Variants of a helical minibinder against a SpoIIAA-like protein

The starting design was a 63-residue minibinder whose three helices lay against a largely hydrophobic helix and the adjoining loops of a SpoIIAA-like target. All structures and binding effects described here were computed, not measured in a laboratory.

Target sequence: MKPITVDGGKGTVDISAEGVLLLVWNPETVLAADDVHAAISKINEVADGVEYPMLIDITHTRAVTRQAKSAFSTKCAASRIALLGSNPVNRVIANFAMARRTLPCPTRFFASRDEAMAWLLEARRPVA

Starting design: NDNFSPEETEEKYEEYKKIARELSKIYNISYRDLYDSGEEAKRKGMLQELLDLLKEILEDYRQ

Computed backbone of the complex, before any changes:
């Protein structure tokens, strides 16, 4: 499918050939709660009742507000979420958030797209 | 970004590892994950920022 623009124009939603839902934020964006709600609405529209492993690429965003994190607490069409970014400080923040179990679904931070995808695709491969 | 001598960098990294070991026990998280992030932060000149984060987390725990 072609990438679909999130309302407000700050990012795009797509589904990869491997069945991973991709949310990519445009460079230098600041993510507020309204932006995340618009993305969640588009994700739910695209997913059409199916849960997907989800990659959220925040590599080039300027900032992610606390309200944006709170929006991830809202149930959406995600079985698990990988946050992709190049900042090791944000990786540590995510590790402590997971350890405290404050997130609604399995969520991890990755600096490597390949590692993020590998983790997301584990959920698709039950032992038959 | 960090602009430390090699000696200063190693001093900061030893302090980071000490606090990281303590926090890994408190929150029952992998020390290997904190070690890997510290190595990356050292390479990228972000070690002081990461050290400050761990100090804040530790201060929050102690309140």
């Amino acid at each position: 499918m072609k990438p679909i623009t999130v309302d407000g124009g700050k990012g795009t939603v797509d589904i990869s050939a491997e069945g991973v839902l991709l949310l990519v934020w445009n460079p230098e964006t600041v993510l507020a709660a309204d932006d995340v709600h618009a993305a969640i609405s588009k994700i739910n529209e695209v997913a059409d009742g199916v849960e997907y492993p989800m990659l959220i690429d925040i590599t080039h965003t300027r900032a992610v507000t606390r309200q944006a994190k709170s929006a991830f607490s809202t149930k959406c069409a995600a079985s698990r979420i990988a946050l992709l970014g190049s900042n090791p400080v944000n990786r540590v923040i995510a590790n402590f958030a997971m350890a405290r179990r404050t997130l609604p679904c399995p969520t991890r931070f990755f600096a490597s797209r390949d590692e993020a995808m590998a983790w997301l695709l584990e959920a698709r491969r039950p032992v038959a | 970004n960090d602009n430390f001598s090699p000696e200063e960098t190693e001093e900061k990294y030893e302090e980071y590892k000490k606090i990281a070991r303590e926090l890994s026990k408190i929150y029952n998280i992998s020390y290997r994950d904190l070690y890997d992030s510290g190595e990356e932060a050292k390479r990228k000149g972000m070690l002081q920022e990461l050290l400050d984060l761990l100090k804040e987390i530790l201060e929050d725990y102690r309140q």

Binder residues L23 and Y27 (helix 1), I29 (the following loop), L34 (helix 2), and L54 and I57 (helix 3) surrounded target F96. Binder L50 and L53 together covered target V89, V92 and I93, while binder E40, A41 and M46 met target P88. Every edit was made in the binder, and each variant was compared with the parent sequence, meaning the best design up to that point.

The first variant, L23F with A41E, reduced predicted binding. L23 had rested against target F96 and A41 against target P88. The variant could not be placed reliably, but either larger side chain may have crowded its site.

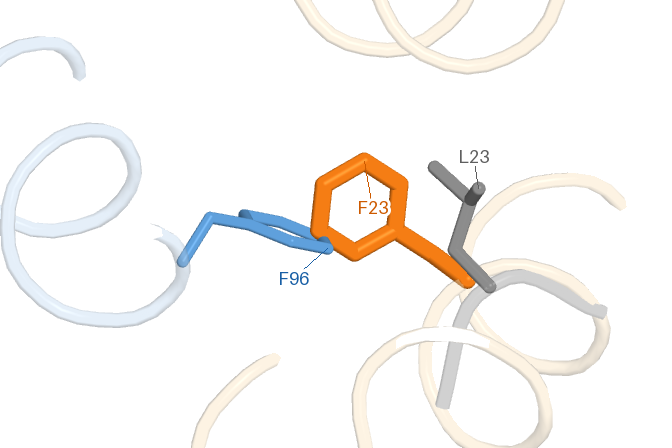
L23F near target F96, overlaid on the parent pose, with the old side chain gray, the new one orange and the target blue. Throughout, dashed lines are the polar contacts of just the one model drawn; a bond that most other predictions lack is treated as absent in the text.

L23F with L50F was predicted to diminish binding sharply, and no dependable binding mode emerged. L50 had contacted target V89 and V92. Since L23F was shared with the previous variant, the steeper loss suggested that a ring at position 50 was tolerated less well than glutamate at 41.

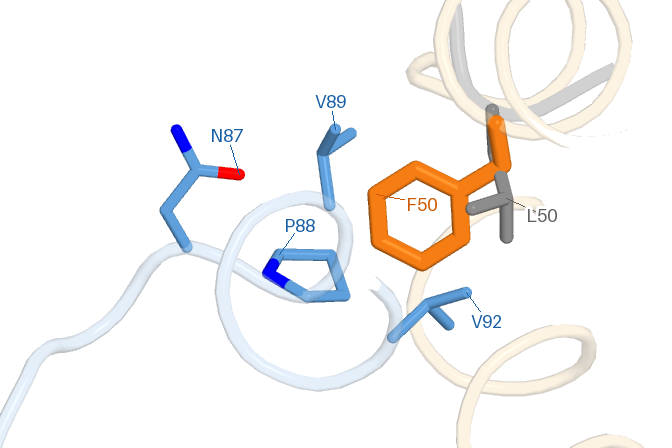
L50F overlaid on the parent pose, near target N87, P88, V89 and V92.

Combined with L54A, L23F came out behind in the prediction. Both leucines had touched target F96, and neither replacement kept a consistent target contact. Alanine was probably too short to reach the ring, and the added phenylalanine did not take its place.

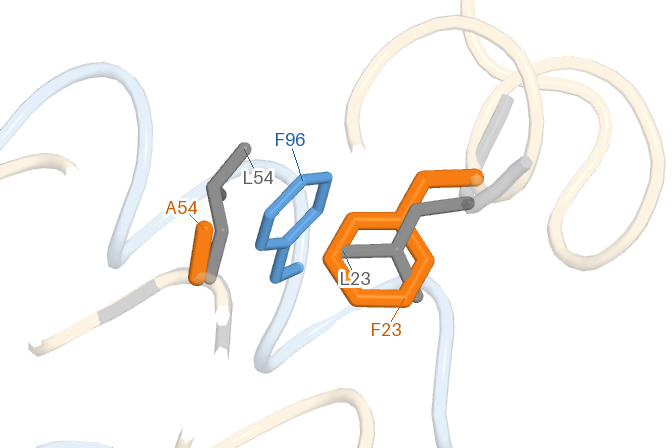
L54A and L23F near target F96, with the parent overlaid on the new pose.

L34S with E40R was expected to reduce affinity. In helix 2, L34 had covered target V92 and F96, and E40 had lain against target P88. The new arrangement was uncertain, but serine would offer less hydrophobic surface, and arginine would reverse the charge near target R91.

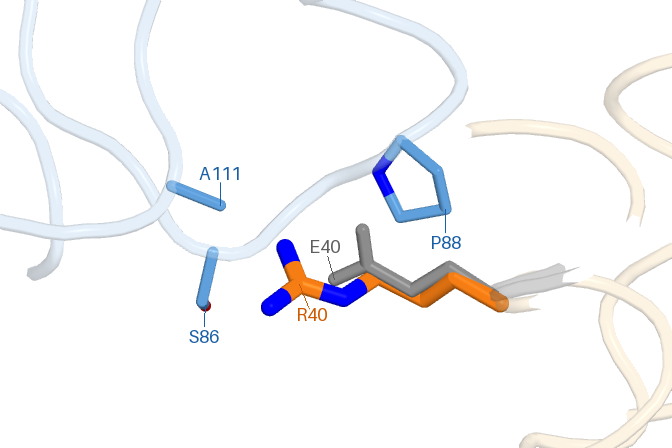
E40R overlaid on the parent pose, near target S86, P88 and A111.

Predicted binding was reduced by E40Y with L53S, which gave no trustworthy placement. L53 had sat against target V92 and I93, nonpolar side chains that a small hydroxyl group would probably cover poorly. The tyrosine beside target P88 may also have contributed.

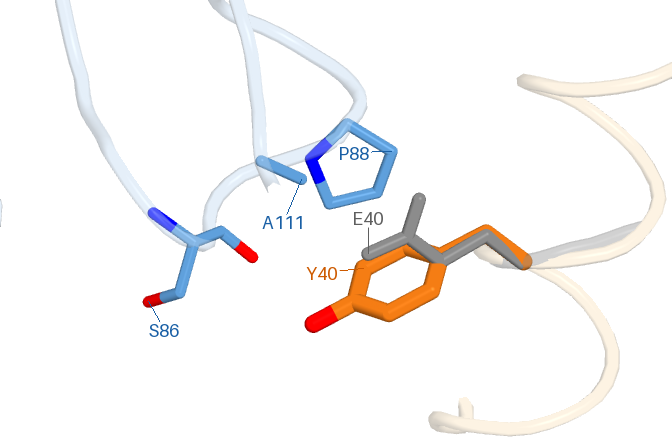
E40Y overlaid on the parent pose, near target S86, P88 and A111.

Y27F with I29E fell far behind in the prediction. Y27 had contacted target F96 and R100, and I29 target F96 and A99. With the new geometry unresolved, plausible causes included a charge beside the F96 ring and the loss of the tyrosine hydroxyl.

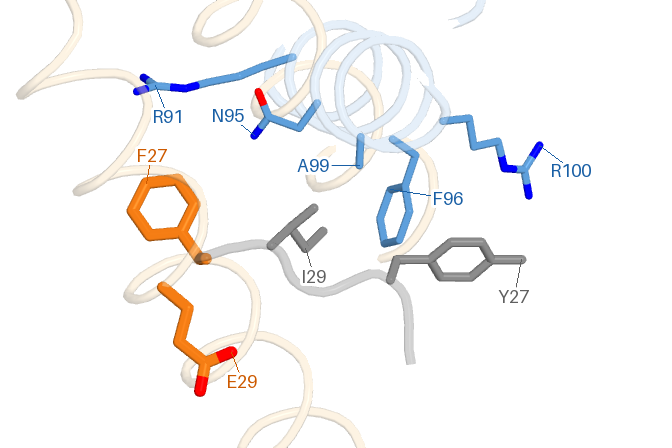
I29E and Y27F overlaid on the parent pose, near target N95, F96, A99 and R100.

S37A with I57V was predicted to diminish binding, and its position on the target was unclear. S37 in helix 2 had only grazed target P88, R91 and V92, whereas I57 had pressed against target F96. Even trimming a hydroxyl and a single carbon may have loosened the fit.

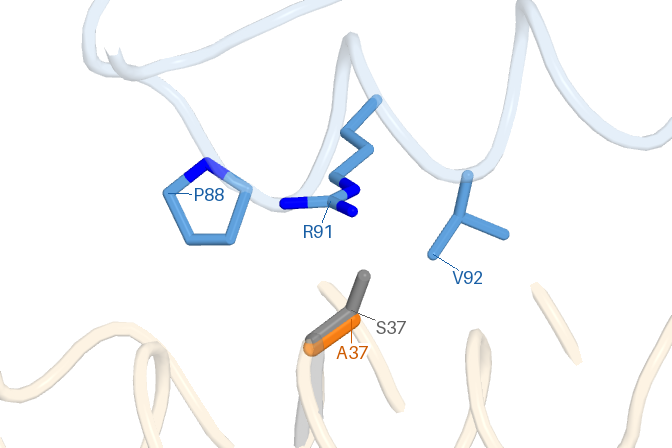
S37A overlaid on the parent pose, near target P88, R91 and V92.

R32Q with D33G improved predicted binding and became the parent sequence. At the start of helix 2, R32 had made no lasting target contact and D33 had only brushed target N95; neither replacement engaged the target. Elsewhere, binder Y27 gained contact with target A99, and binder M46 with target N87 and V89, suggesting an indirect effect on how the binder settled.

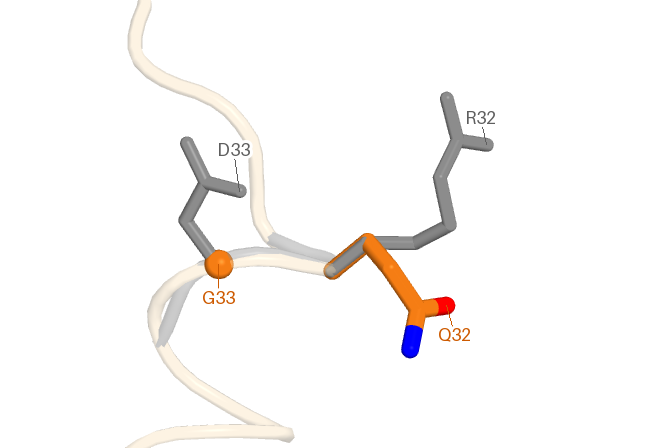
D33G and R32Q, with the parent overlaid on the new pose and no target residue close enough to draw.

E40Y with L50V was expected to reduce affinity greatly, and no reliable complex was obtained. In the new parent sequence, E40 formed a salt bridge with target R91 as well as touching P88. Tyrosine could not supply that charge, and the shorter valine may have fallen short of target V89 and V92.

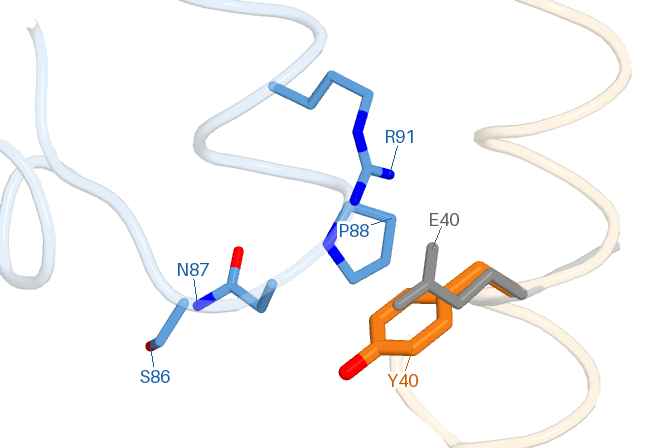
E40Y overlaid on the parent pose, near target S86, N87, P88 and R91.

I26Q with K44G came out behind in the prediction, and the binder sat differently. Position 26 lost its faint contact with target R100, while position 44 moved from the fringe of target S86 and P88 to that of R100. Glycine may have destabilized the end of helix 2, although such light contacts explained little.

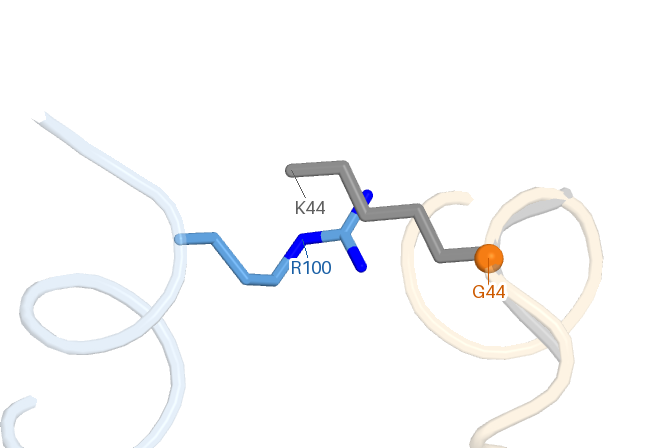
K44G near target R100, with the parent overlaid on the new pose.

N28G with E49R was predicted to boost binding, and both edits were carried forward. Loop position 28, previously clear of the target, now skimmed target A99 and R100. In helix 3, position 49 traded firm contact with target V89 for light contact with N87 and V89. The backbones of binder K25 and I26 gained hydrogen bonds to target R100, and binder Y27 exchanged target A99 for K69, although binder L23 and L34 left F96. Glycine may have let the loop turn more easily, but the two edits were not tested apart.

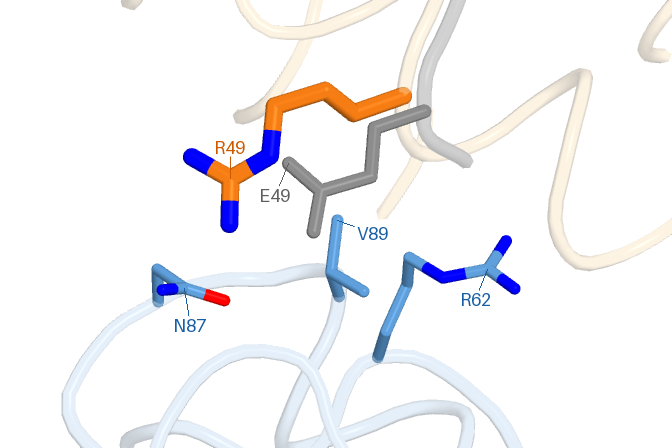
E49R near target R62, N87 and V89.

I26K with Y61W strongly reduced predicted binding. K26 kept the backbone hydrogen bond to target R100, and W61, near the end of helix 3, added a glancing contact with R100 to that with R66. Binder L23 and I29 regained target F96 and A99, respectively, but binder K25, Y27 and L53 lost target R100, K69 and A63. A positive charge near R100 or the bulkier ring may have displaced this edge of the interface.

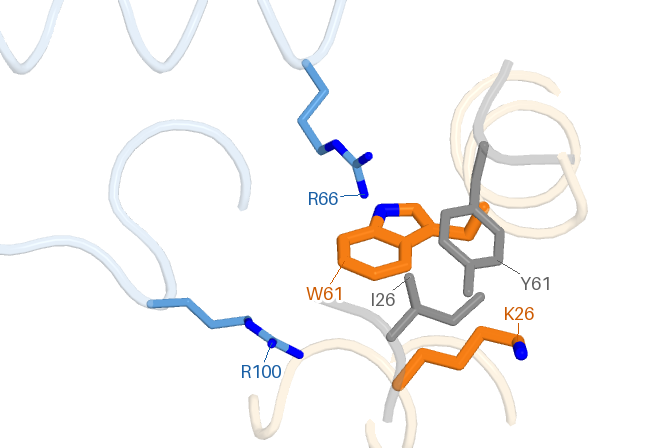
I26K and Y61W near target R66 and R100.

Y27H with A41N came out far behind in the prediction, without a credible placement. Y27 had lain against target K69 and F96, and A41 against target P88. Both replacements were more polar and probably made poorer partners for these surfaces.

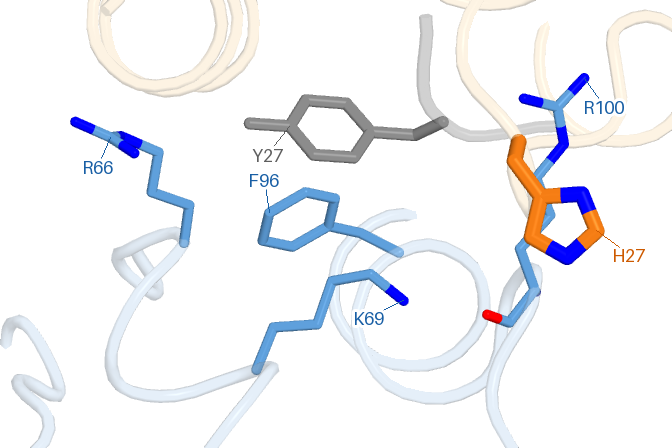
Y27H overlaid on the parent pose, near target R66, K69, F96 and R100.

S37F with L50I was predicted to diminish binding greatly. Where serine had skirted target P88, R91 and V92, F37 lay firmly against V92, I93 and F96. The binder shifted, taking position 50 from target V89 and V92 to F96. The new hydrophobic contacts apparently did not compensate for losing the earlier fit.

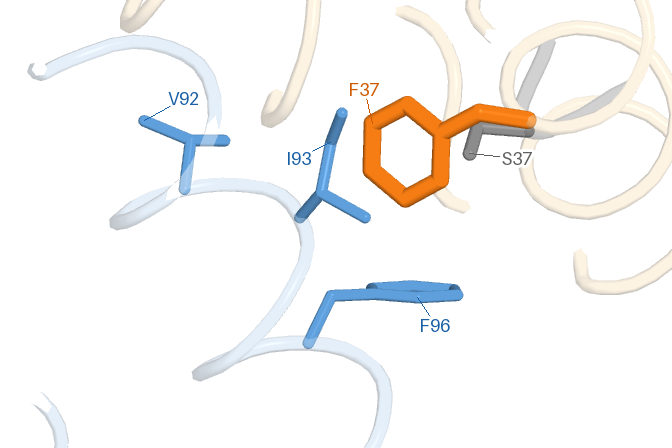
S37F near target V92, I93 and F96, with the parent overlaid on the new pose.

G33D with E56S was expected to enhance affinity and became the parent sequence. The restored D33 again brushed target N95. In helix 3, S56 gave up a salt bridge with target R62 for slight contact with A63, and binder K25 lost its hydrogen bond to target R100. These contacts did not explain the gain. Position 33 had now changed in both directions in improved variants, so neither residue was clearly preferred.

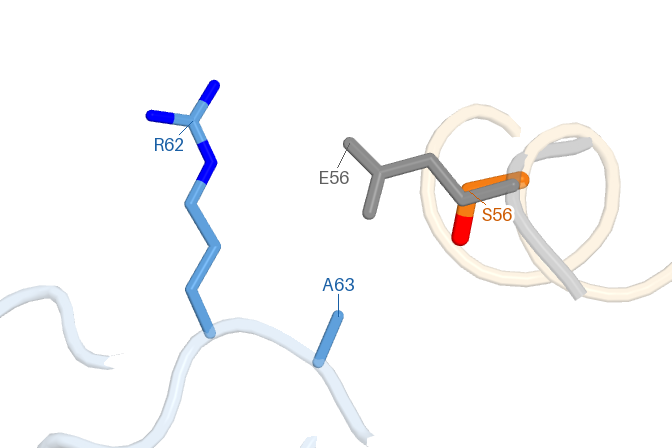
E56S near target R62 and A63.

Predicted binding was greatly reduced by L50Y with D60T, and the binding mode was uncertain. D60 in helix 3 had hydrogen-bonded with target R66, both through its own backbone and to that of the arginine. Threonine may have disturbed this pairing, while tyrosine may have crowded target V89 and V92.

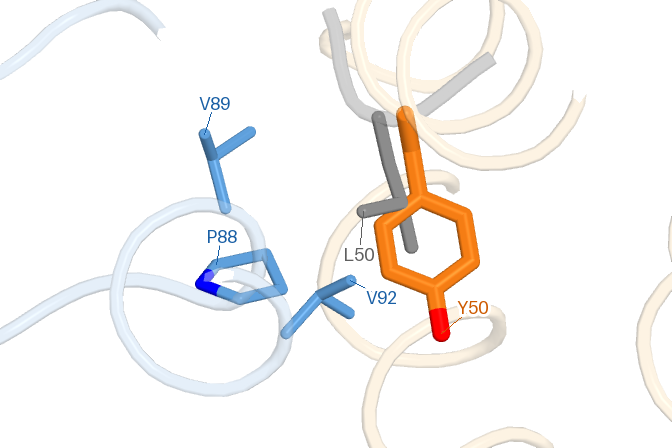
L50Y near target P88, V89 and V92.

L50Y with Y61F likewise fell far behind in the prediction. Y50 kept target V92 but exchanged V89 for P88, and binder L53 picked up V89. Position 61 lost its backbone hydrogen bond to target R66, as did binder I26 to target R100. The two large losses sharing L50Y suggested that the ring disturbed the seating of helix 3.

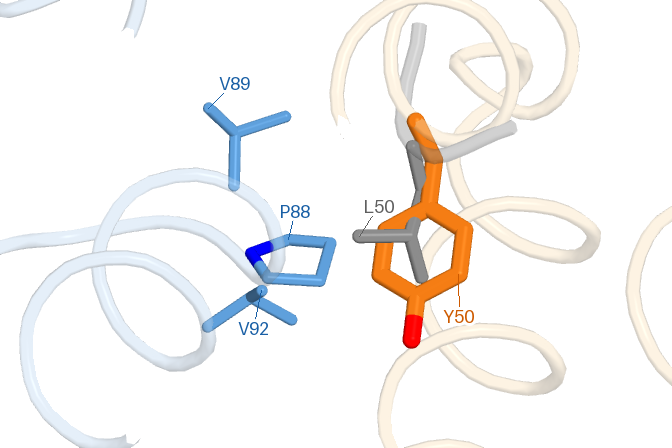
L50Y near target P88, V89 and V92.

K25N with K44F left predicted binding essentially unchanged, and the parent sequence was retained. Position 25 stayed in marginal contact with target R100, while position 44 lost its faint contacts with target S86 and P88. Both lysine side chains appeared to contribute little.

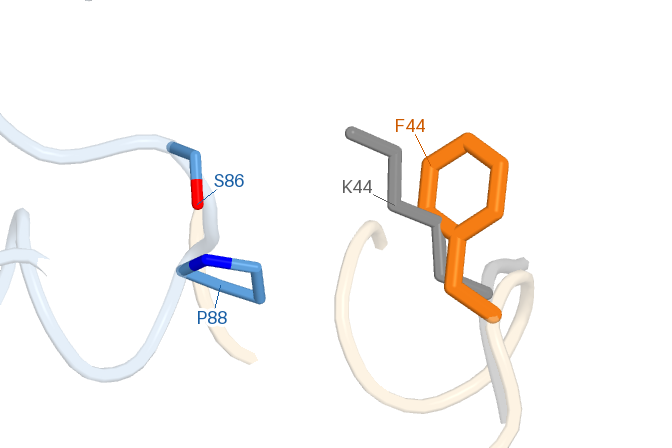
K44F near target S86 and P88.

The best design overall carried N28G, R32Q, E49R and E56S. It came out far ahead of the starting design in the prediction, with a confidently modelled interface.

Final design: NDNFSPEETEEKYEEYKKIARELSKIYGISYQDLYDSGEEAKRKGMLQRLLDLLKSILEDYRQ

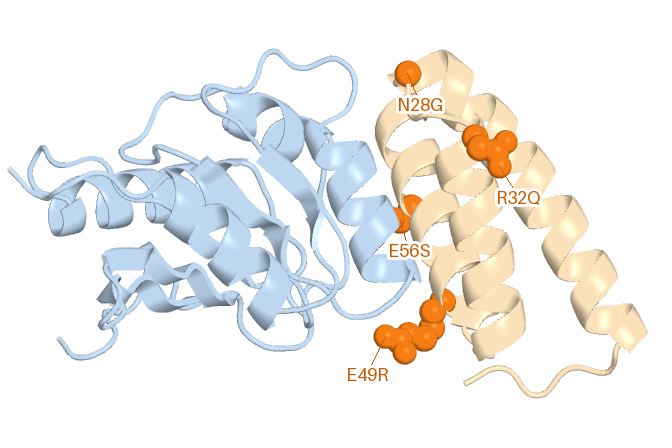
The whole final complex, with the target pale blue, the binder pale orange and side chains that differ from the start as orange spheres.

The predictions favored a closely fitted hydrophobic face: binder L50 on target V89 and V92, L53 on target A63, V92 and I93, and L34 on target V92. Aromatic Y27 and aliphatic I29 and I57 of the binder enclosed target F96, while binder E40, small A41 and M46 covered target P88. Hydrogen bonds involving backbone atoms held the edges, from binder I26 to target R100 and from binder D60 and Y61 to target R66.

Because edits came in pairs, preferences at single positions remained inferences. The predictions favored changes around the binder's rim, including glycine at 28, glutamine at 32, arginine at 49 and serine at 56. They disfavored variants that shortened the central hydrophobic side chains, made them polar, or added bulk at 23, 37 or 41. Most consistently, they favored keeping leucine at 50, since every variant that replaced it, whether with an aromatic or a beta-branched residue, showed a large loss of predicted binding.